A tryptophan on a surface loop is the landmark of our site, offering a broad aromatic face for a binder to lean against. It belongs to a ricin B lectin domain-containing protein from Rhizoctonia solani.

Here is the target: MVELKDGCVYRVVNMSNHLLVAYAINQEIPGCWLTAQPYANGHYESRFKATSCPGDKWKFVVVDKPNLCVGFQGWVSGGLQILEDGGEGCHTEWAVDRKSGPSLVEIHANTDNGEACWTIPYMGPPGAAVELASSNGSPEQRWKFTMAVDS

And here is our starting minibinder, 63 residues long: MELKEYAGVKVRYPDGRIYEVLAVKEKEYEGRTVYRLRLKNKKGKEASQYLPADDPVIQELRQ

Co-folded model of the target and the binder:
Amino acid sequence: MVELKDGCVYRVVNMSNHLLVAYAINQEIPGCWLTAQPYANGHYESRFKATSCPGDKWKFVVVDKPNLCVGFQGWVSGGLQILEDGGEGCHTEWAVDRKSGPSLVEIHANTDNGEACWTIPYMGPPGAAVELASSNGSPEQRWKFTMAVDS
Amino acid sequence: MELKEYAGVKVRYPDGRIYEVLAVKEKEYEGRTVYRLRLKNKKGKEASQYLPADDPVIQELRQ
Repeated sequence: MVELKDGCVYRVVNMSNHLLVAYAINQEIPGCWLTAQPYANGHYESRFKATSCPGDKWKFVVVDKPNLCVGFQGWVSGGLQILEDGGEGCHTEWAVDRKSGPSLVEIHANTDNGEACWTIPYMGPPGAAVELASSNGSPEQRWKFTMAVDS
Repeated sequence: MELKEYAGVKVRYPDGRIYEVLAVKEKEYEGRTVYRLRLKNKKGKEASQYLPADDPVIQELRQ
């Protein structure tokens, strides 16, 4: 497993179905939903710059748009969106916790409804939204980071 | 979209959730329209959400 390093670019791979957290190319605007996409889908971008924050937290920054990050907006979101870093009501800092095995992490934040983890819906097809759900120990909430060496 | 046109209107999210729309603000980001909705759930809790103009929730509000 590749350990996150400040300023490095990664893809975020779900361990249940090997799809990547991604956004549609040309949709790099606040409110754009993140989905799970295959690596070969040329209409989507899956690279994110990891930026270290105080408290062992991380931001996942849209490449080429340093003011846009992966985040959520309180209880209403239900899923991950591209949002402005520091935007009103925008939460863009994430905890990354190692789980059993060298390649498995949980990515999460505290919400108004408790702790919420990056989650692919059970048996979600390519294009399914990346959701926020309570920790449940499932492969749908387990991720690995792969460094994007072709940056 | 005018704020008065949406006050008190309800909107259905794609997963079936229904919220009361308290306000809609149009914003522009790099020449592209983005909306910020202020919402209230059945328990009276308020929240806001940015949505792009082509989001299904925005399309429902236009209907």

Every structure and effect we will see is computed, with each predicted complex judged at its interface, and none is measured.

That tryptophan is the target's W75. With its neighbor V76, it meets side chains from the binder's strands. The binder's fourth strand also makes backbone hydrogen bonds to the target's Q73 and Q81, while its second strand reaches the target's I29 and P30. We edit only the binder, and compare each variant with the reference, the best design so far.

## Variant 1: positions 13, 32 and 48

Y13D + R32K + S48N scores below the starting design. The model no longer places the binder with confidence. Before the edits, binder Y13 rests on the target's V76, R32 hydrogen-bonds to the backbone of target N26, and S48 only grazes the surface. Trading an aromatic ring for a charge beside a valine could be costly, but we cannot separate the three edits.

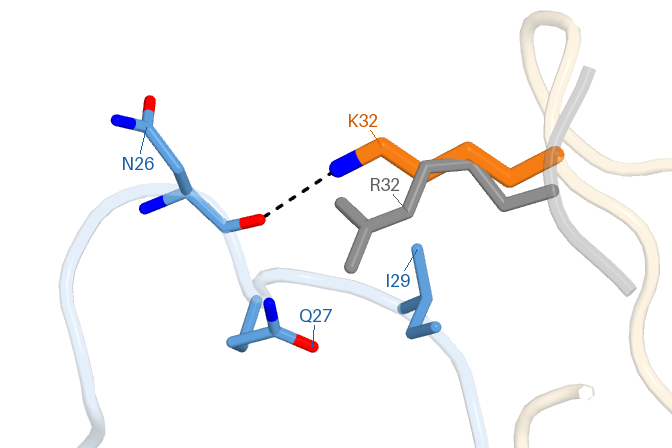
R32K near the target's N26, Q27 and I29, with the old side chain gray, the new one orange and target residues blue. In every panel, a dashed line is a polar contact in that particular model; the discussion ignores those that don't recur across predictions.

## Variant 2: position 19

Y19N leaves predicted affinity about the same. On strand 2, the tyrosine touches the target's W75 and V76, whereas asparagine reaches only W75. Binder L39 picks up contact with W75, and binder Q49 loses its hydrogen bond to target Q81. The ring appears dispensable, but the starting design remains the reference.

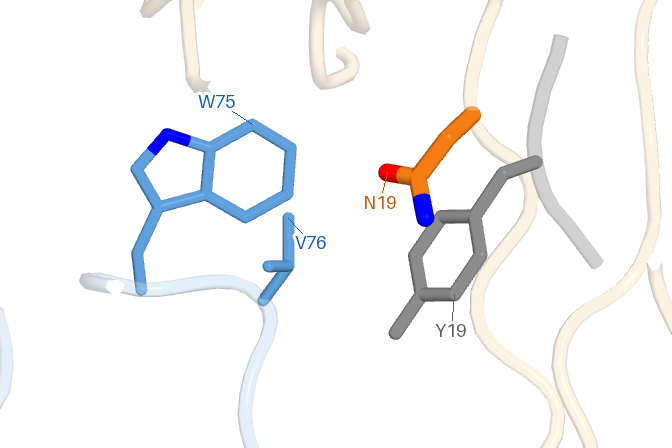
Y19N beside the target's W75 and V76.

## Variant 3: positions 29, 32 and 47

With Y29Q + R32K + A47S, predicted affinity falls, and the binder's placement becomes uncertain. Binder Y29, on strand 2, normally lies across the target's I29, P30, L68 and E84, while A47, on strand 4, tucks against target W75 and V76. Polar replacements may suit these largely nonpolar surfaces poorly, though R32K could also contribute.

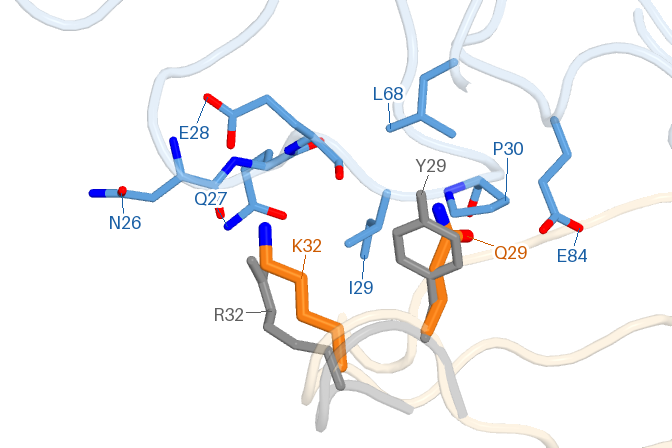
Y29Q + R32K laid onto the earlier pose, near the target's N26, I29, P30, L68 and E84.

## Variant 4: positions 19, 49 and 50

Y19N + Q49N + Y50V brings a predicted gain. On strand 4, the shorter amide of N49 hydrogen-bonds to the target's Q73 as well as Q81, though it gives up contact with target W33. V50 sheds the tyrosine's side-chain contacts with target Q73, L83 and C90, but stays against P30 and keeps the backbone bonds to Q73 and Q81.

Since Y19N alone changes little, I suspect that the smaller pair lets this strand seat better, although neither edit is isolated. All three are carried into the new reference.

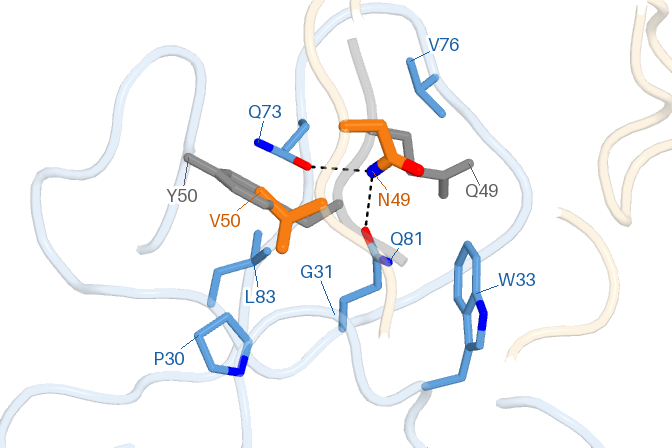
Y50V + Q49N among the target's P30, W33, Q73, Q81 and L83.

## Variant 5: position 50

V50K produces a large predicted loss. The valine sits against the target's P30, right where the binder's backbone bonds to target Q73 and Q81. With lysine, no reliable complex emerges. A long, charged side chain probably fits poorly so close to that backbone pairing.

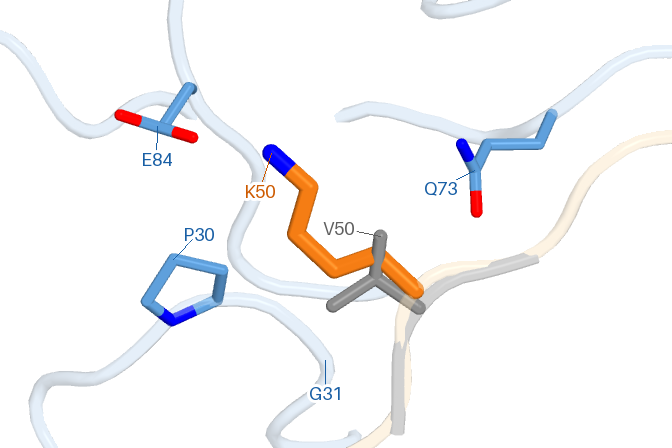
V50K laid onto the earlier pose, near the target's P30, G31, Q73 and E84.

## Variant 6: positions 17, 29 and 50

R17N + Y29I + V50Q scores far below the reference, and the model cannot settle on a binding mode. In the reference, binder R17 hydrogen-bonds to the backbone of target W75, and Y29 now also bonds to target N67. Asparagine has less reach, isoleucine has no hydroxyl, and glutamine brings a polar group toward target P30. Any of these could matter.

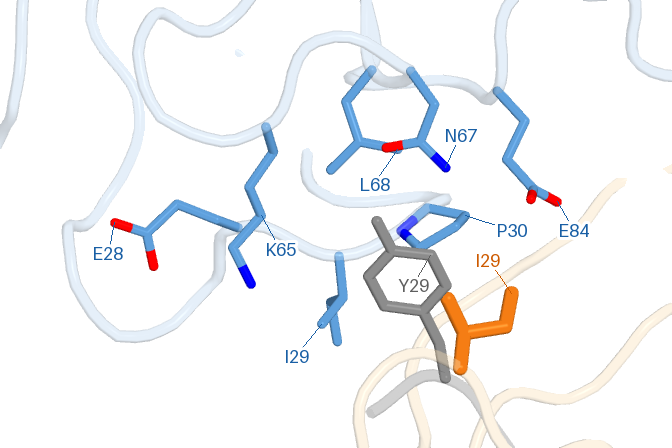
Y29I laid onto the earlier pose, near the target's I29, P30, N67, L68 and E84.

## Variant 7: positions 19, 32 and 52

Predicted affinity decreases sharply with N19T + R32Q + P52Y, leaving no dependable pose. Binder N19 had touched target W75, R32 had bonded to target N26 and Q27, and P52 had nestled against target I29 and G31. Glutamine may fall short of arginine's partners, or tyrosine may crowd the proline's space.

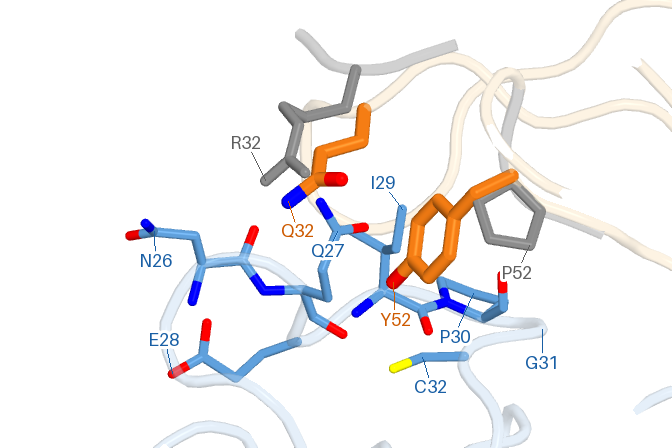
P52Y + R32Q laid onto the earlier pose, along the target's loop from N26 to C32.

## Variant 8: position 40

K40R is expected to enhance affinity. This strand 3 position keeps its positive charge, and both side chains merely brush the target's W75. The contacts do not explain the gain. R40 joins the reference.

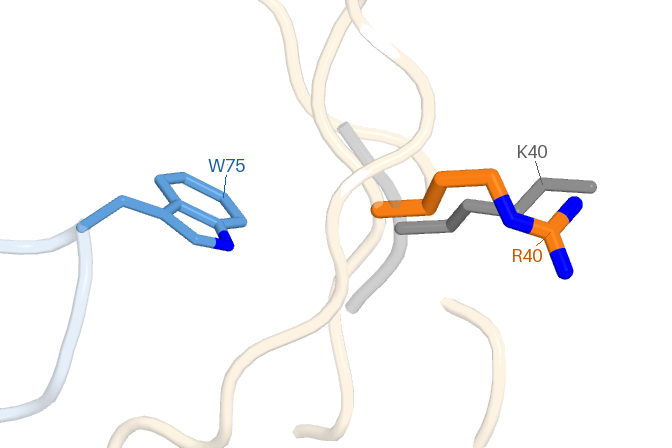
K40R near the target's W75.

## Variant 9: positions 29, 39 and 48

For Y29R + L39W + S48Q, we see a large predicted loss and no trustworthy placement. Arginine brings charge to the mostly nonpolar patch around target P30 and L68. Tryptophan adds bulk on strand 3, where binder L39 meets target W75. Both are plausible causes, while the replaced S48 had made only glancing contact.

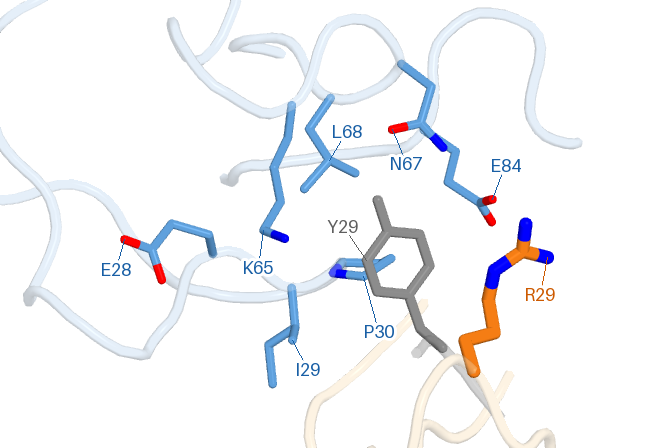
Y29R laid onto the earlier pose, near the target's I29, P30, N67, L68 and E84.

## Variant 10: positions 19, 32 and 45

N19I + R32Y + K45L is expected to reduce affinity greatly. Binder N19 and K45 both border target W75 in the reference, and R32 bonds to the backbone of target N26. After the edits, the pose is too uncertain to read. More hydrophobic side chains evidently offer no automatic benefit, though we cannot say which is responsible.

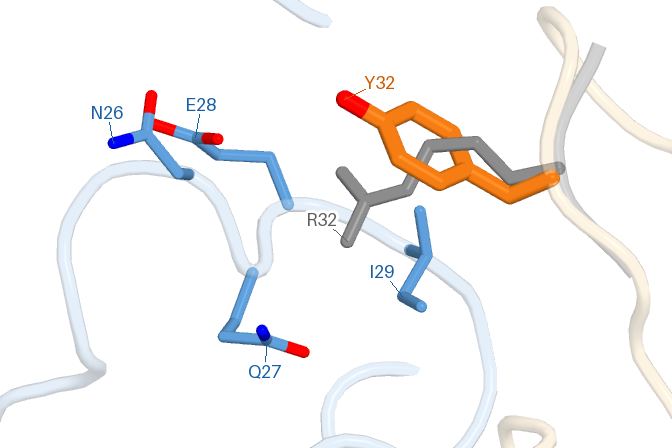
R32Y laid onto the earlier pose, near the target's N26, Q27, E28 and I29.

## Variant 11: position 60

E60Q scores level with the reference. Neither side chain, out on the binder's helix, makes lasting contact with the target, which may be why removing the charge matters little. Binder R36 loses some packing against target E88, without evident cost. We keep E60.

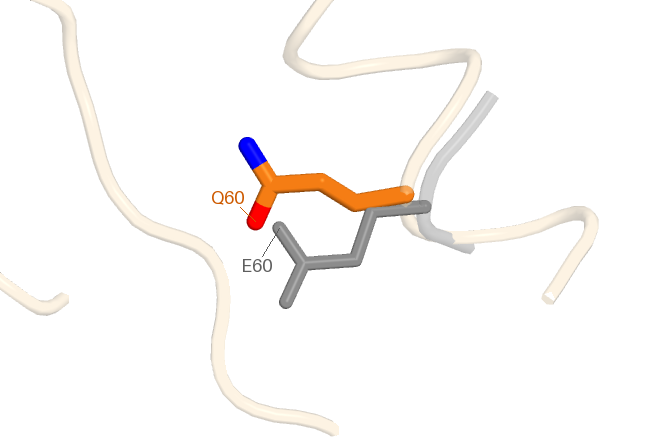
E60Q, with no target residue close enough to be drawn.

## Variant 12: position 29

With Y29F, predicted affinity falls steeply. Only a hydroxyl is removed, yet the model loses confidence in the complex. Phenylalanine could in principle still cover the target's I29, P30 and L68, but it cannot make tyrosine's hydrogen bond to target N67. I infer that this position needs both ring and hydroxyl, which also fits the glutamine, isoleucine and arginine variants. That particular bond is absent from the starting model, however, so it may be only part of the explanation.

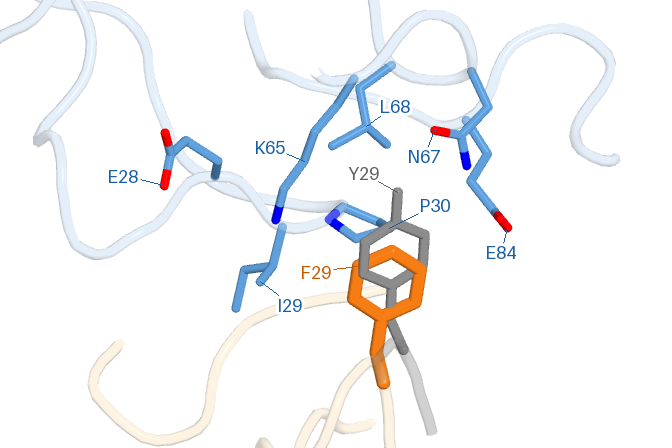
Y29F near the target's I29, P30, N67, L68 and E84.

## Variant 13: position 47

A47Y scores far below the reference. Alanine lies against the target's W75, whereas tyrosine contacts V76 instead. Binder N19 and L39 also lose touch with W75. The likely reading is that a bulky ring here disrupts the whole cluster around the tryptophan.

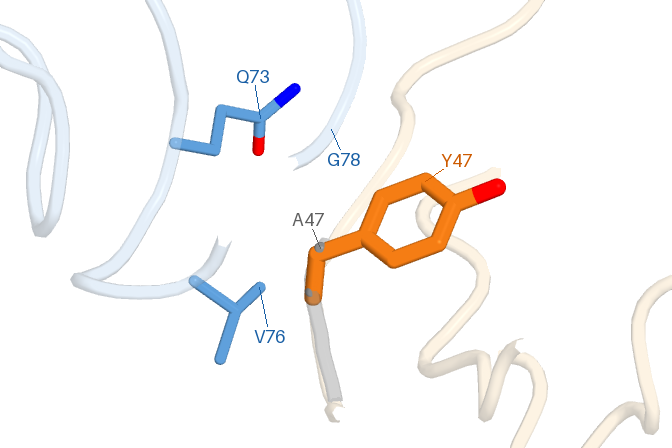
A47Y near the target's Q73, V76 and G78, with the old binder laid onto the new pose.

## Variant 14: positions 34, 48 and 54

Predicted affinity rises with V34I + S48V + D54N. On strand 3, isoleucine turns a glancing contact with the target's P30 into real packing. On strand 4, valine does the same against target E88. N54, in a loop, just reaches target Q27, and binder Y13 gains contact with target W33. Modest additions of nonpolar surface may be filling gaps, but the credit belongs to the set. This becomes the reference.

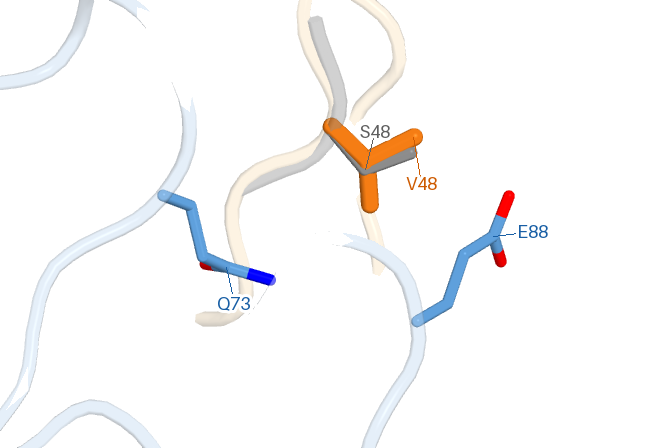
S48V beside the target's Q73 and E88.

## Variant 15: positions 19, 34 and 50

N19Y + I34V + V50R gives a large predicted loss. Binder Y19 regains target V76, and V34 still touches target P30. R50 adds hydrogen bonds to target Q73 and the backbone of E88, but leaves P30, while binder Y13 and P14 lose target W33. Given the lysine result, I suspect the arginine, though it is not isolated. Extra hydrogen bonds do not guarantee a better prediction.

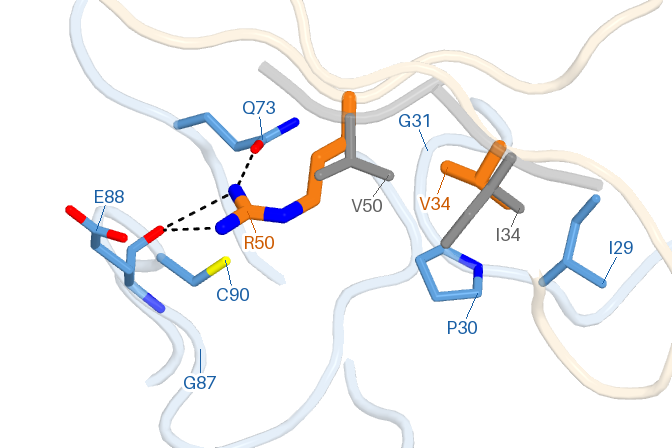
V50R + I34V near the target's I29, P30, Q73 and E88.

## Variant 16: position 39

Predicted affinity decreases markedly with L39Y. Leucine fits against the target's W75, but tyrosine yields no credible pose. Together with the earlier variant carrying tryptophan here, this suggests too little room for a large, rigid ring.

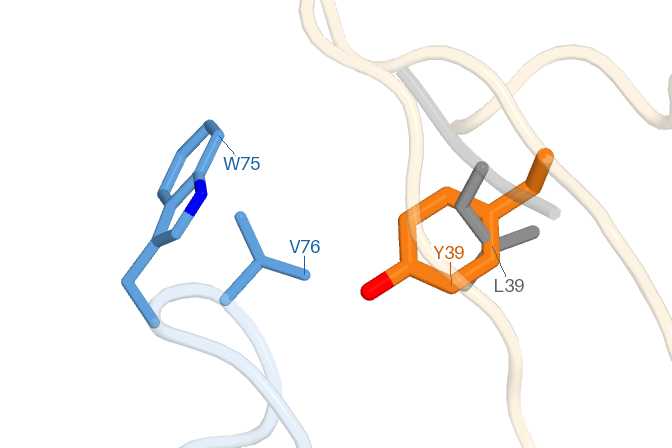
L39Y beside the target's W75 and V76.

## Variant 17: positions 36, 50 and 54

R36K + V50T + N54D scores below the reference. The salt bridge from binder position 36, on strand 3, moves from target E88 to E84, and binder Y29 loses contact with E84. T50 keeps target P30 and adds a hydrogen bond to Q73, while D54 makes no lasting contact. Binder Y13 and P14 again leave target W33. The lost packing may outweigh the new polar contacts.

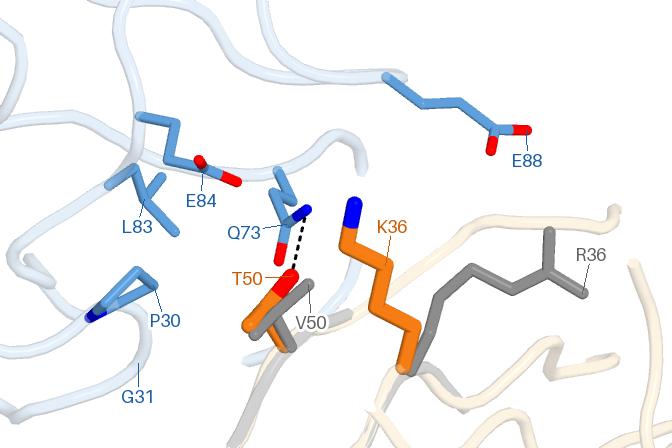
V50T + R36K near the target's P30, Q73, E84 and E88.

## What this target wants

The best design overall is variant 14, carrying Y19N + V34I + K40R + S48V + Q49N + Y50V + D54N. It scores far above the start, with a confidently predicted interface.

Its sequence is: MELKEYAGVKVRYPDGRINEVLAVKEKEYEGRTIYRLRLRNKKGKEAVNVLPANDPVIQELRQ

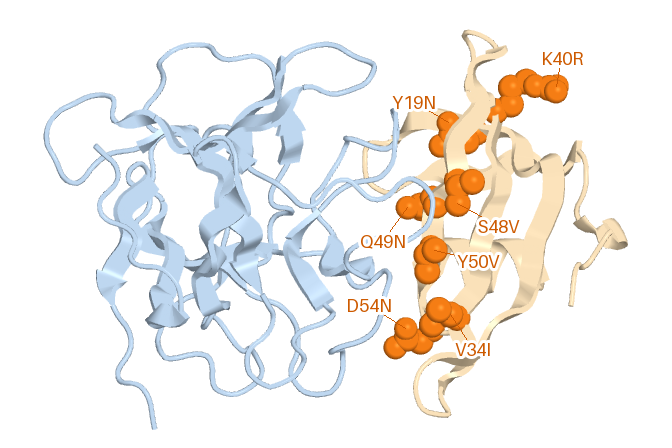
The final complex, with the target pale blue, the binder pale orange and side chains that differ from the start as orange spheres.

Around the target's W75, the predictions favor a close fit from modest side chains: leucine at binder position 39 and alanine at 47, with asparagine sufficient at 19. Along the target's Q73 and Q81, they favor backbone pairing supported by a short amide at binder position 49 and compact valines at 48 and 50.

On the target's I29, P30 and L68, the preference is for tyrosine at binder position 29, hydroxyl included, with isoleucine nearby at 34. Binder R32 bonds to the backbone of target N26, and R36 and R38 pair with target E88, although their individual contributions are untested. Arginine is also favored at binder position 40, for reasons the contacts leave open.

The predictions argue against large aromatics at binder positions 39 and 47, long polar or charged side chains at 50, and replacing the tyrosine at 29.